Q: The target is a DUF4176 domain-containing protein from Lactobacillales: MLPIGSIVFLQEGSQKLMIISRSVVVEEQGRNVLFDYSASLYPLGINPERTYYFNKENIDKVIFEGYKDEEEERFQELYEQWLEDEGSRYPKGKVVGKDK

The starting binder is a nanobody, numbered sequentially along its chain: QVQLQESGGGLVQAGGSLRLSCTTSGFTSSIYILSWFRQAPGEEREFVGAIFWSGGATYYADSVKGRFTISRDNAKNTFYLQMNSLKTEDTAVYYCAAKVWEGLSPVVLVEKTYWGQGTQVTVSS

Predicted structure:
């Protein structure tokens, strides 16, 4: 799992995205779906009109890997535990907010 | 329960002004973005503008920039859309929306979007 601040391209996108959240459940039309990441447009930053949600398999290229320390490692351990315990309740979401 | 209620819609002449209100109840401490959208018949819902709960930064669609202003009154749990220099193209149902973060676990968040029921704005020529 990529840390916060990582910069990527998506397989169907032409713009750089900066990862701002991980492990996000999004409610869409009464359904709760899981995304590995949410991101904003690099370098502009957060824009309420353009938030991108995607999974690790949607990433085409990693341009920059963000800061990572023991807190990030603990976060990933807790997330893996959560996926084992609760993850089957949340289907993976589909890419939304694609740049076109 | 979380509820959003728009008010202030109506009929107004082109060039006129109108102020919409959106009152929130039930969950105000979890809101991080408050937004206005609009939808004309047969069209997709269009982003109008937003205000961040913390710090009050605002964003506007190009079509309304300079004419519309978003503000809030935390004491009344209300935020506003001030619409000036109205055009017939601004005729639509206006919706307020709130994005809310809720903790599902120490490491997983749920993002929810709550919608109001809408208020009609009609701009006559």

A: All structures and outcomes here are computed rather than measured, with each mutation's effect inferred from how a model rates the predicted interface.

Q: The first variant combines binder mutations V108L and V110I. V108 rests against target S23, Y79 and W82, and V110 against target V25. True or false: compared with the start, predicted binding changes very little.

A: False; it deteriorates, and the binder cannot be placed reliably. Both CDR3 side chains gain a carbon, so crowding is plausible, though either could be responsible.

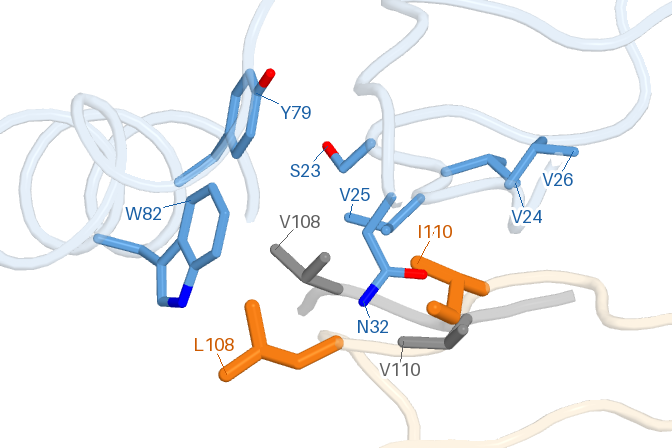
V108L and V110I overlaid on the earlier pose near target V25, Y79 and W82, with old side chains gray, new ones orange and target residues blue. Throughout, dashed lines are the polar contacts of just the one model drawn; the text counts only contacts that most of the models share.

Q: Binder L104, in CDR3, lies against target V25 and Y90. Is the L104Y variant predicted to bind more strongly or more weakly than the incumbent, the best design so far?

A: More weakly, with no dependable pose. A rigid phenol ring may fit this hydrophobic spot less well than leucine does.

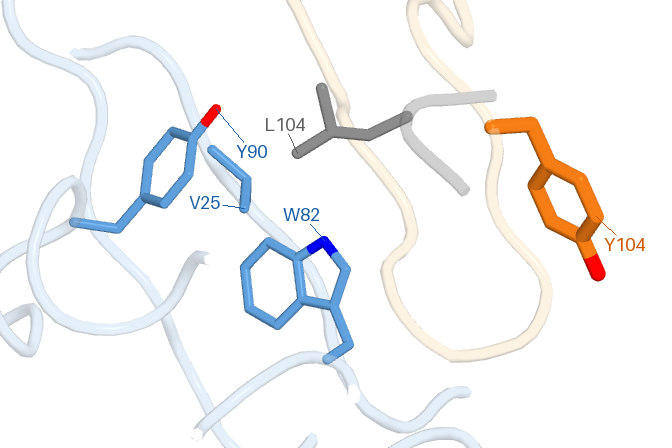
L104Y overlaid on the earlier pose beside target V25, W82 and Y90.

Q: Binder F52, in CDR2, meets target I46 and P48, while binder V108 meets target S23, Y79 and W82. Tell me whether F52I with V108R leaves modelled binding better or worse.

A: Worse, and the new contacts are uncertain. Arginine may bring too much length and charge to a site that holds valine, but losing the ring at 52 could also matter.

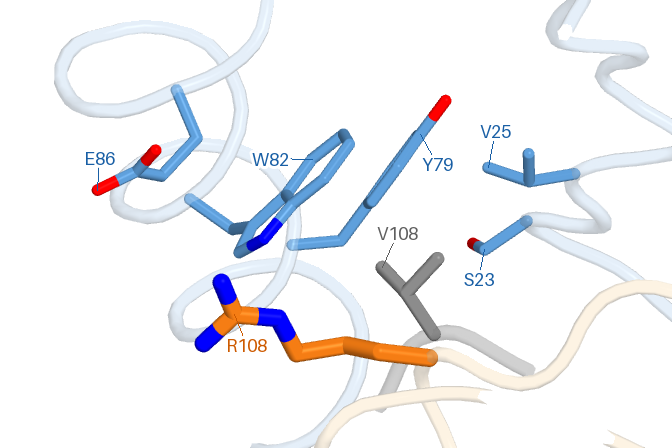
V108R overlaid on the earlier pose near target S23, Y79, W82 and E86.

Q: S105I changes a CDR3 serine that grazes target W82, and V108Q replaces the valine against target S23, Y79 and W82. In your view, is the pair a gain or a loss for predicted binding?

A: Seemingly a loss. No clear pose emerges. Burying glutamine's polar amide could be costly, although its effect cannot be separated from the added bulk at 105.

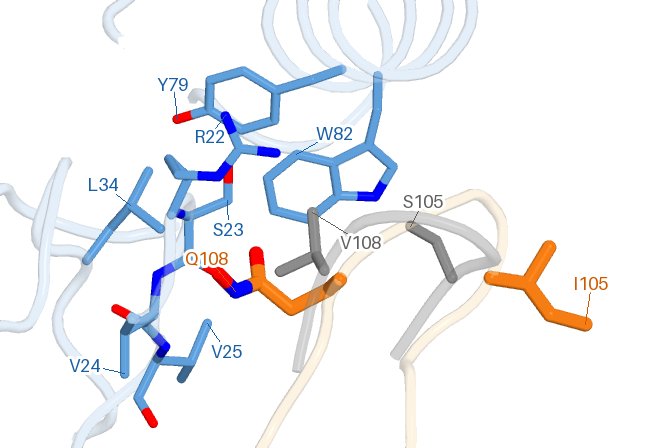
S105I and V108Q with target S23, V25, Y79 and W82.

Q: Binder A50, in CDR2, touches target P48. Briefly: A50P and predicted binding?

A: Impairs it, leaving the binder's placement unsettled. Proline removes a backbone hydrogen-bond donor and restricts the chain, which may distort the surface that receives target P48.

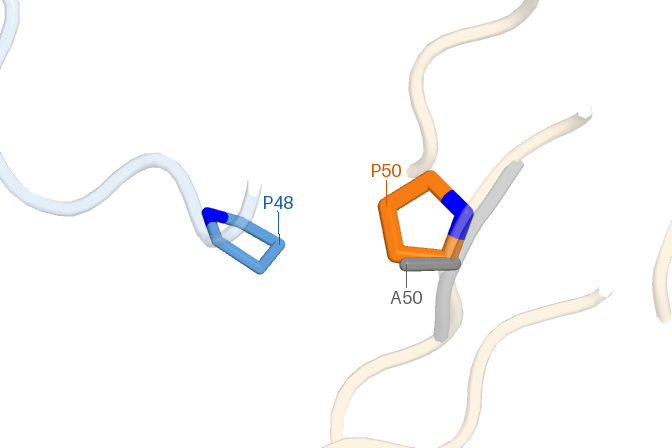
A50P beside target P48.

Q: Next come F52Y and L109I. Binder F52 contacts target I46 and P48, and binder L109, in CDR3, forms backbone hydrogen bonds with target S23 and V25. True or false: modelled binding stays much like the incumbent's.

A: False; it improves, and this variant becomes the incumbent. Binder Y52 keeps both contacts, while I109 shows only the bond to target V25. Isoleucine favors an extended backbone, which may suit pairing with a target strand, but the contacts neither explain the gain nor assign it to one mutation.

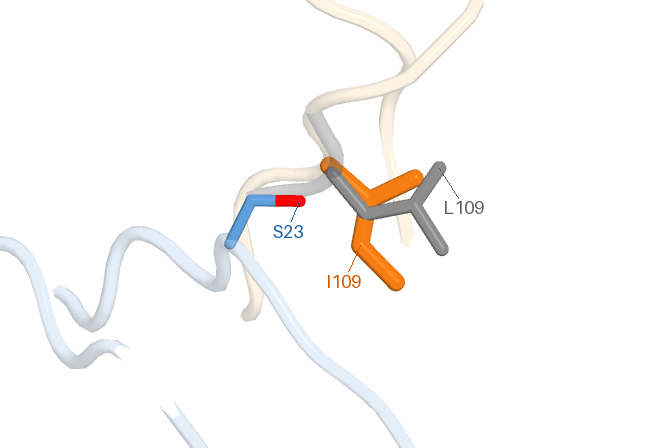
L109I beside target S23.

Q: Binder Y59, in CDR2, hydrogen-bonds to the backbone of target I46 and leans on target N47 and P48. Binder L104 still meets target V25 and Y90. Is the variant with Y59L and L104K expected to be a stronger or weaker binder?

A: Much weaker, without a trustworthy pose. Leucine cannot supply tyrosine's hydrogen bond, and lysine brings charge to a hydrophobic contact, so both patches may suffer.

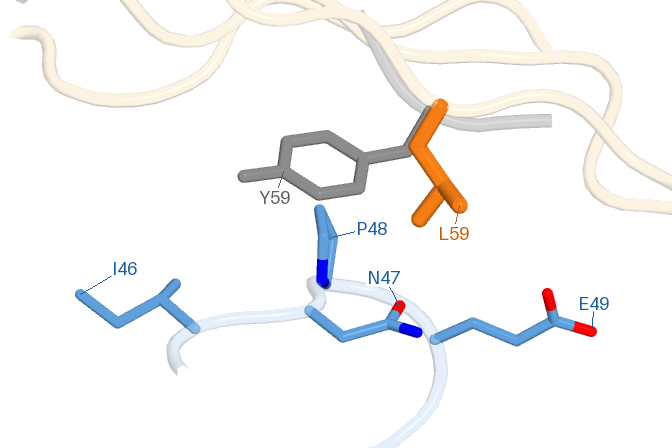
Y59L with target I46, N47, P48 and E49.

Q: V108T alone changes the valine nestled against target S23, Y79 and W82. Tell me whether predicted binding is better or worse than the incumbent's.

A: Far worse, and the binder has no settled position. Threonine is nearly valine's shape, with a hydroxyl replacing a methyl. That suggests these target aromatics need a nonpolar partner, and that matching the size is not enough.

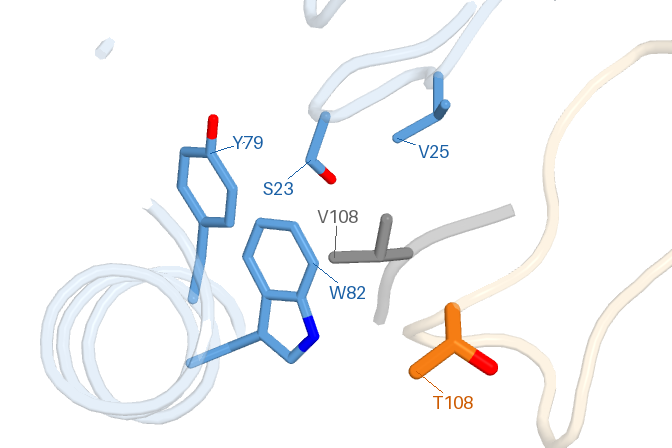
V108T overlaid on the earlier pose among target S23, V25, Y79 and W82.

Q: In the binder's CDR3, K112 lies against target E27 and T113 just brushes it. Would you call K112F with T113A a gain or a loss for computed binding?

A: Seemingly a large loss. The new contacts cannot be read with confidence. Removing a positive charge beside the acidic target E27 is a plausible cause, though T113A may contribute.

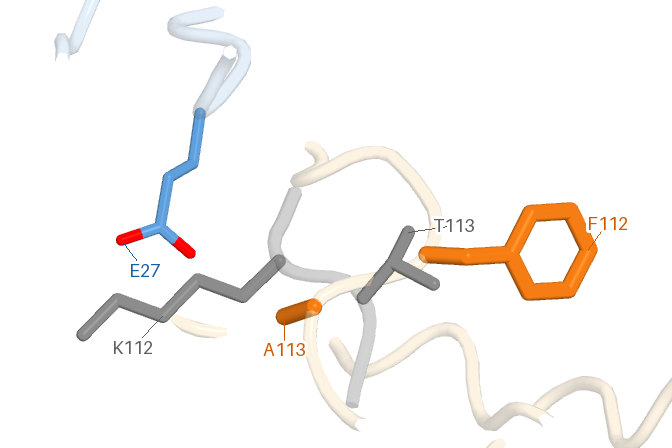
K112F and T113A overlaid on the earlier pose beside target E27.

Q: Binder Y52 touches target I46 and P48, and binder Y59 reaches target I46, N47 and P48. Briefly: Y52F plus Y59I, and predicted binding?

A: Impairs it, with no reliable arrangement of the chains. Isoleucine lacks the ring and hydroxyl that Y59 offers this target loop, which may matter, but the reversion at 52 clouds the attribution.

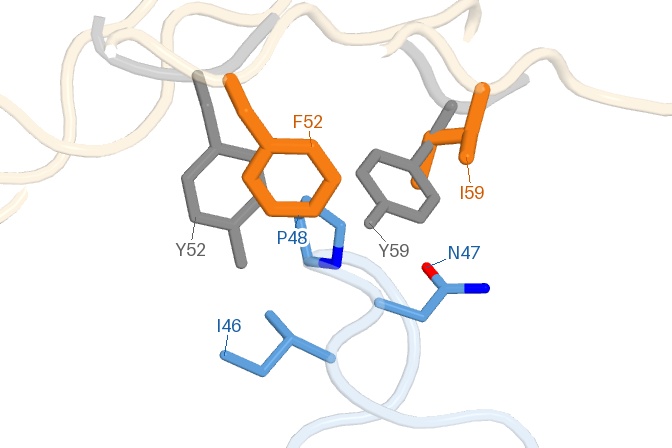
Y52F and Y59I with target I46, N47 and P48.

Q: Binder I109 pairs backbone to backbone with target V25. Binder E111 does so with target V25 and E27, and also hydrogen-bonds to target Y53. True or false: I109D with E111L changes predicted binding very little.

A: False; it deteriorates sharply, and no convincing pose remains. Aspartate is a poor strand former and leucine's side chain cannot hydrogen-bond, so either may undermine this stretch of CDR3.

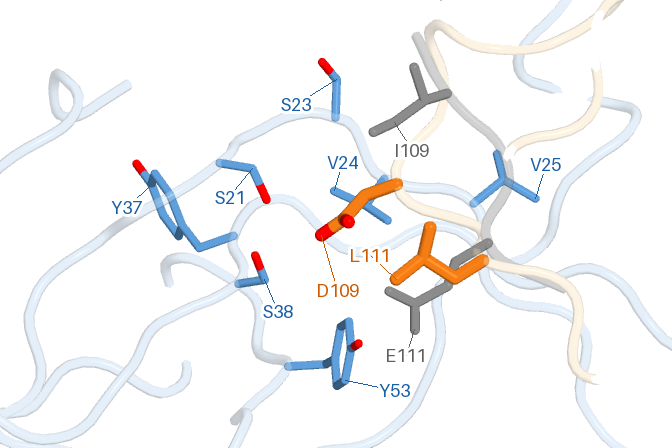
I109D and E111L overlaid on the earlier pose near target S23, V24, V25 and Y53.

Q: Binder W101, in CDR3, has no consistent contact with the target. Is the W101R variant modelled as a stronger or weaker binder than the incumbent?

A: Stronger, so W101R is carried forward. Arginine only skims target S21, but binder K99 gains a hydrogen bond to target Y53, and binder E111 now nestles against target V24 and Y53. The benefit may be indirect, with the loop settling closer once the bulky tryptophan is gone.

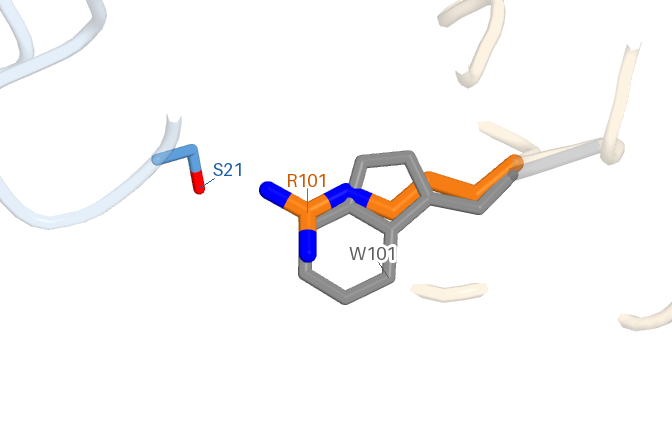
W101R beside target S21.

Q: Binder E111 thus touches target V24 and Y53 while keeping its hydrogen bonds to target V25, E27 and Y53. Tell me whether E111R leaves expected binding better or worse.

A: Far worse, and the pose becomes doubtful. Arginine could in principle make the same backbone bonds, so the glutamate side chain probably matters through its size, its charge or its bond to target Y53.

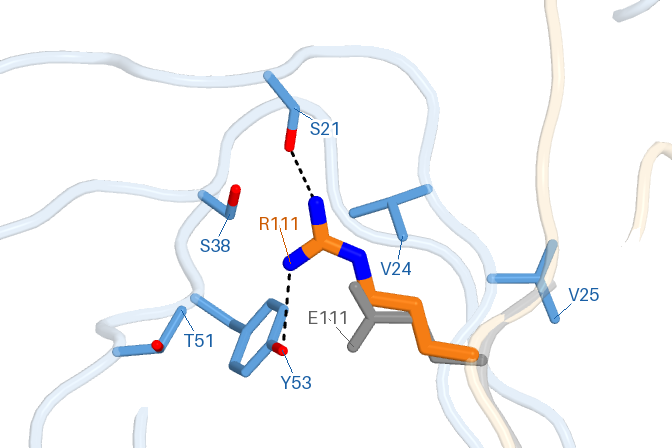
E111R with target V24, V25 and Y53.

Q: E111F replaces that same glutamate, and I109L reverts a residue whose backbone now bonds to both target S23 and V25. Together, are they a predicted gain or loss for binding?

A: Seemingly a heavy loss, with no pose firm enough to interpret. Leucine at 109 is compatible with the starting interface, so suspicion falls on the bulky, nonpolar ring at 111, though this variant does not isolate it.

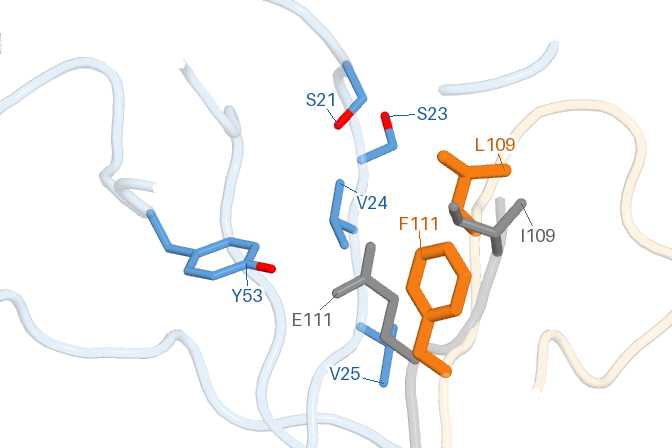
I109L and E111F with target S23, V24, V25 and Y53.

Q: In CDR3, binder K99 hydrogen-bonds to target Y53, and binder V110 rests on target V25. Briefly: K99G plus V110L, and modelled binding?

A: Improves it, and both join the incumbent. Binder L110 stays on target V25, while G99 makes no lasting contact. Target P48 gains binder F47 as a neighbor and loses binder A50, and binder K112 loses a salt bridge to target E27. Leucine may cover the target strand better, or glycine may let the loop relax; the contacts do not settle which.

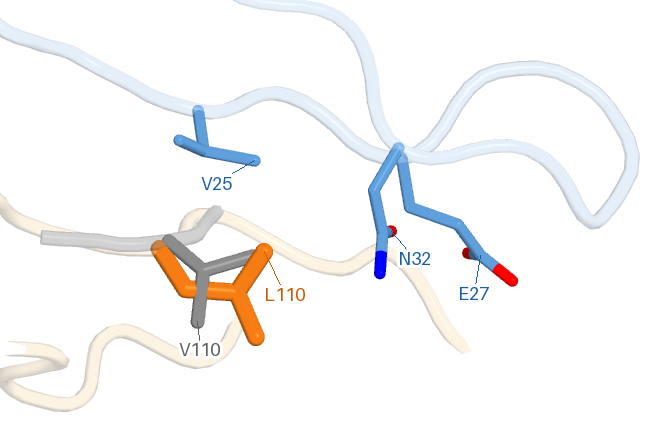
V110L with target V25, E27 and N32.

Q: Binder W53, in CDR2, makes no regular contact with the target. True or false: W53V changes predicted binding very little.

A: True. Valine makes no regular contact either, which probably explains the tolerance. The incumbent keeps W53.

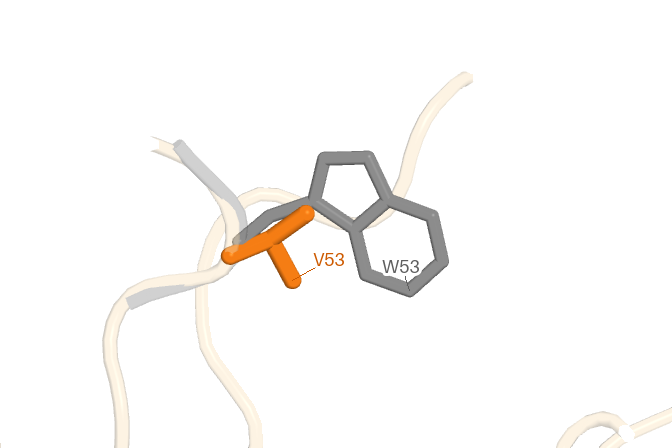
W53V, with no target residue near enough to draw.

Q: Binder I109 has backbone bonds to target S23 and V25, and binder L110 sits against target V25. Is the variant with I109L and L110V predicted to be a stronger or weaker binder?

A: Weaker, so the incumbent stands. The restored starting residues keep the same partners, so the contacts do not explain the drop. The result supports isoleucine and leucine as a pair without showing which matters more.

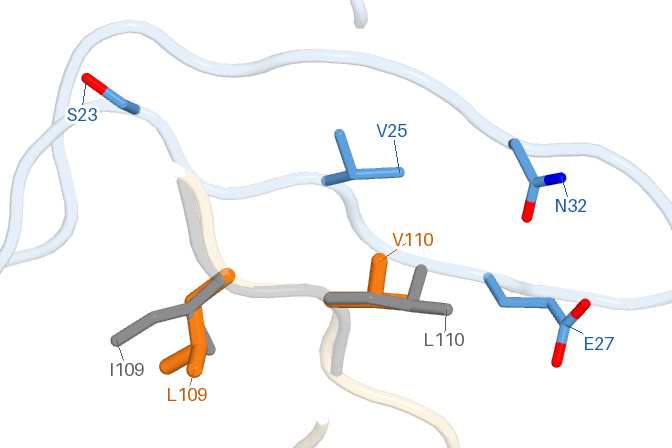
I109L and L110V with target S23, V25, E27 and N32.

Q: Which design comes out best overall?

A: The one carrying F52Y, K99G, W101R, L109I and V110L: QVQLQESGGGLVQAGGSLRLSCTTSGFTSSIYILSWFRQAPGEEREFVGAIYWSGGATYYADSVKGRFTISRDNAKNTFYLQMNSLKTEDTAVYYCAAGVREGLSPVVILEKTYWGQGTQVTVSS

It is predicted to bind far better than the start, with moderate confidence in its interface.

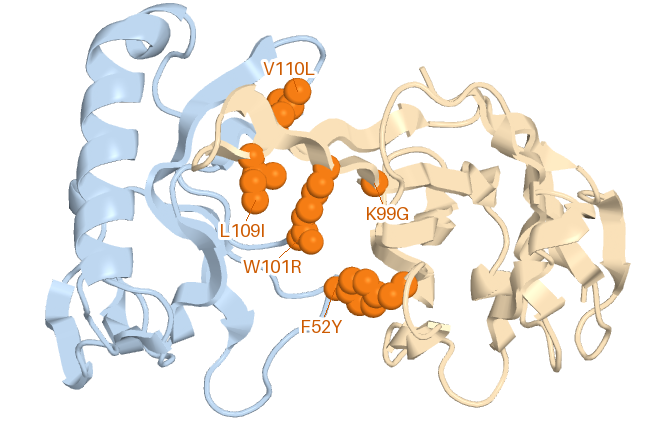
The final complex, with the target pale blue, the binder pale orange and side chains that differ from the start as orange spheres.

Q: What does this target want from a binder?

A: The predictions favor a CDR3 that runs alongside the target strand, with binder I109 and E111 making backbone bonds to target S23, V25 and E27. Aliphatic binder side chains surround that pairing: L104 on target V25 and Y90, L110 on target V25, V107 on target F75, L78 and Y79, and V108 on target Y79 and W82. Glutamate is preferred at 111, facing target Y53, and arginine over tryptophan at 101.

A second patch gathers binder I33, F47, Y52 and Y59, mostly aromatics, around target P48. Binder D62 adds a salt bridge to target R50, though its importance is untested.

The predictions argue against a polar residue at binder position 108, arginine at 111, tyrosine at 104 and proline at 50. Enlarging V108 or replacing Y59 or K112 also looks unfavorable, although that evidence comes only from paired mutations.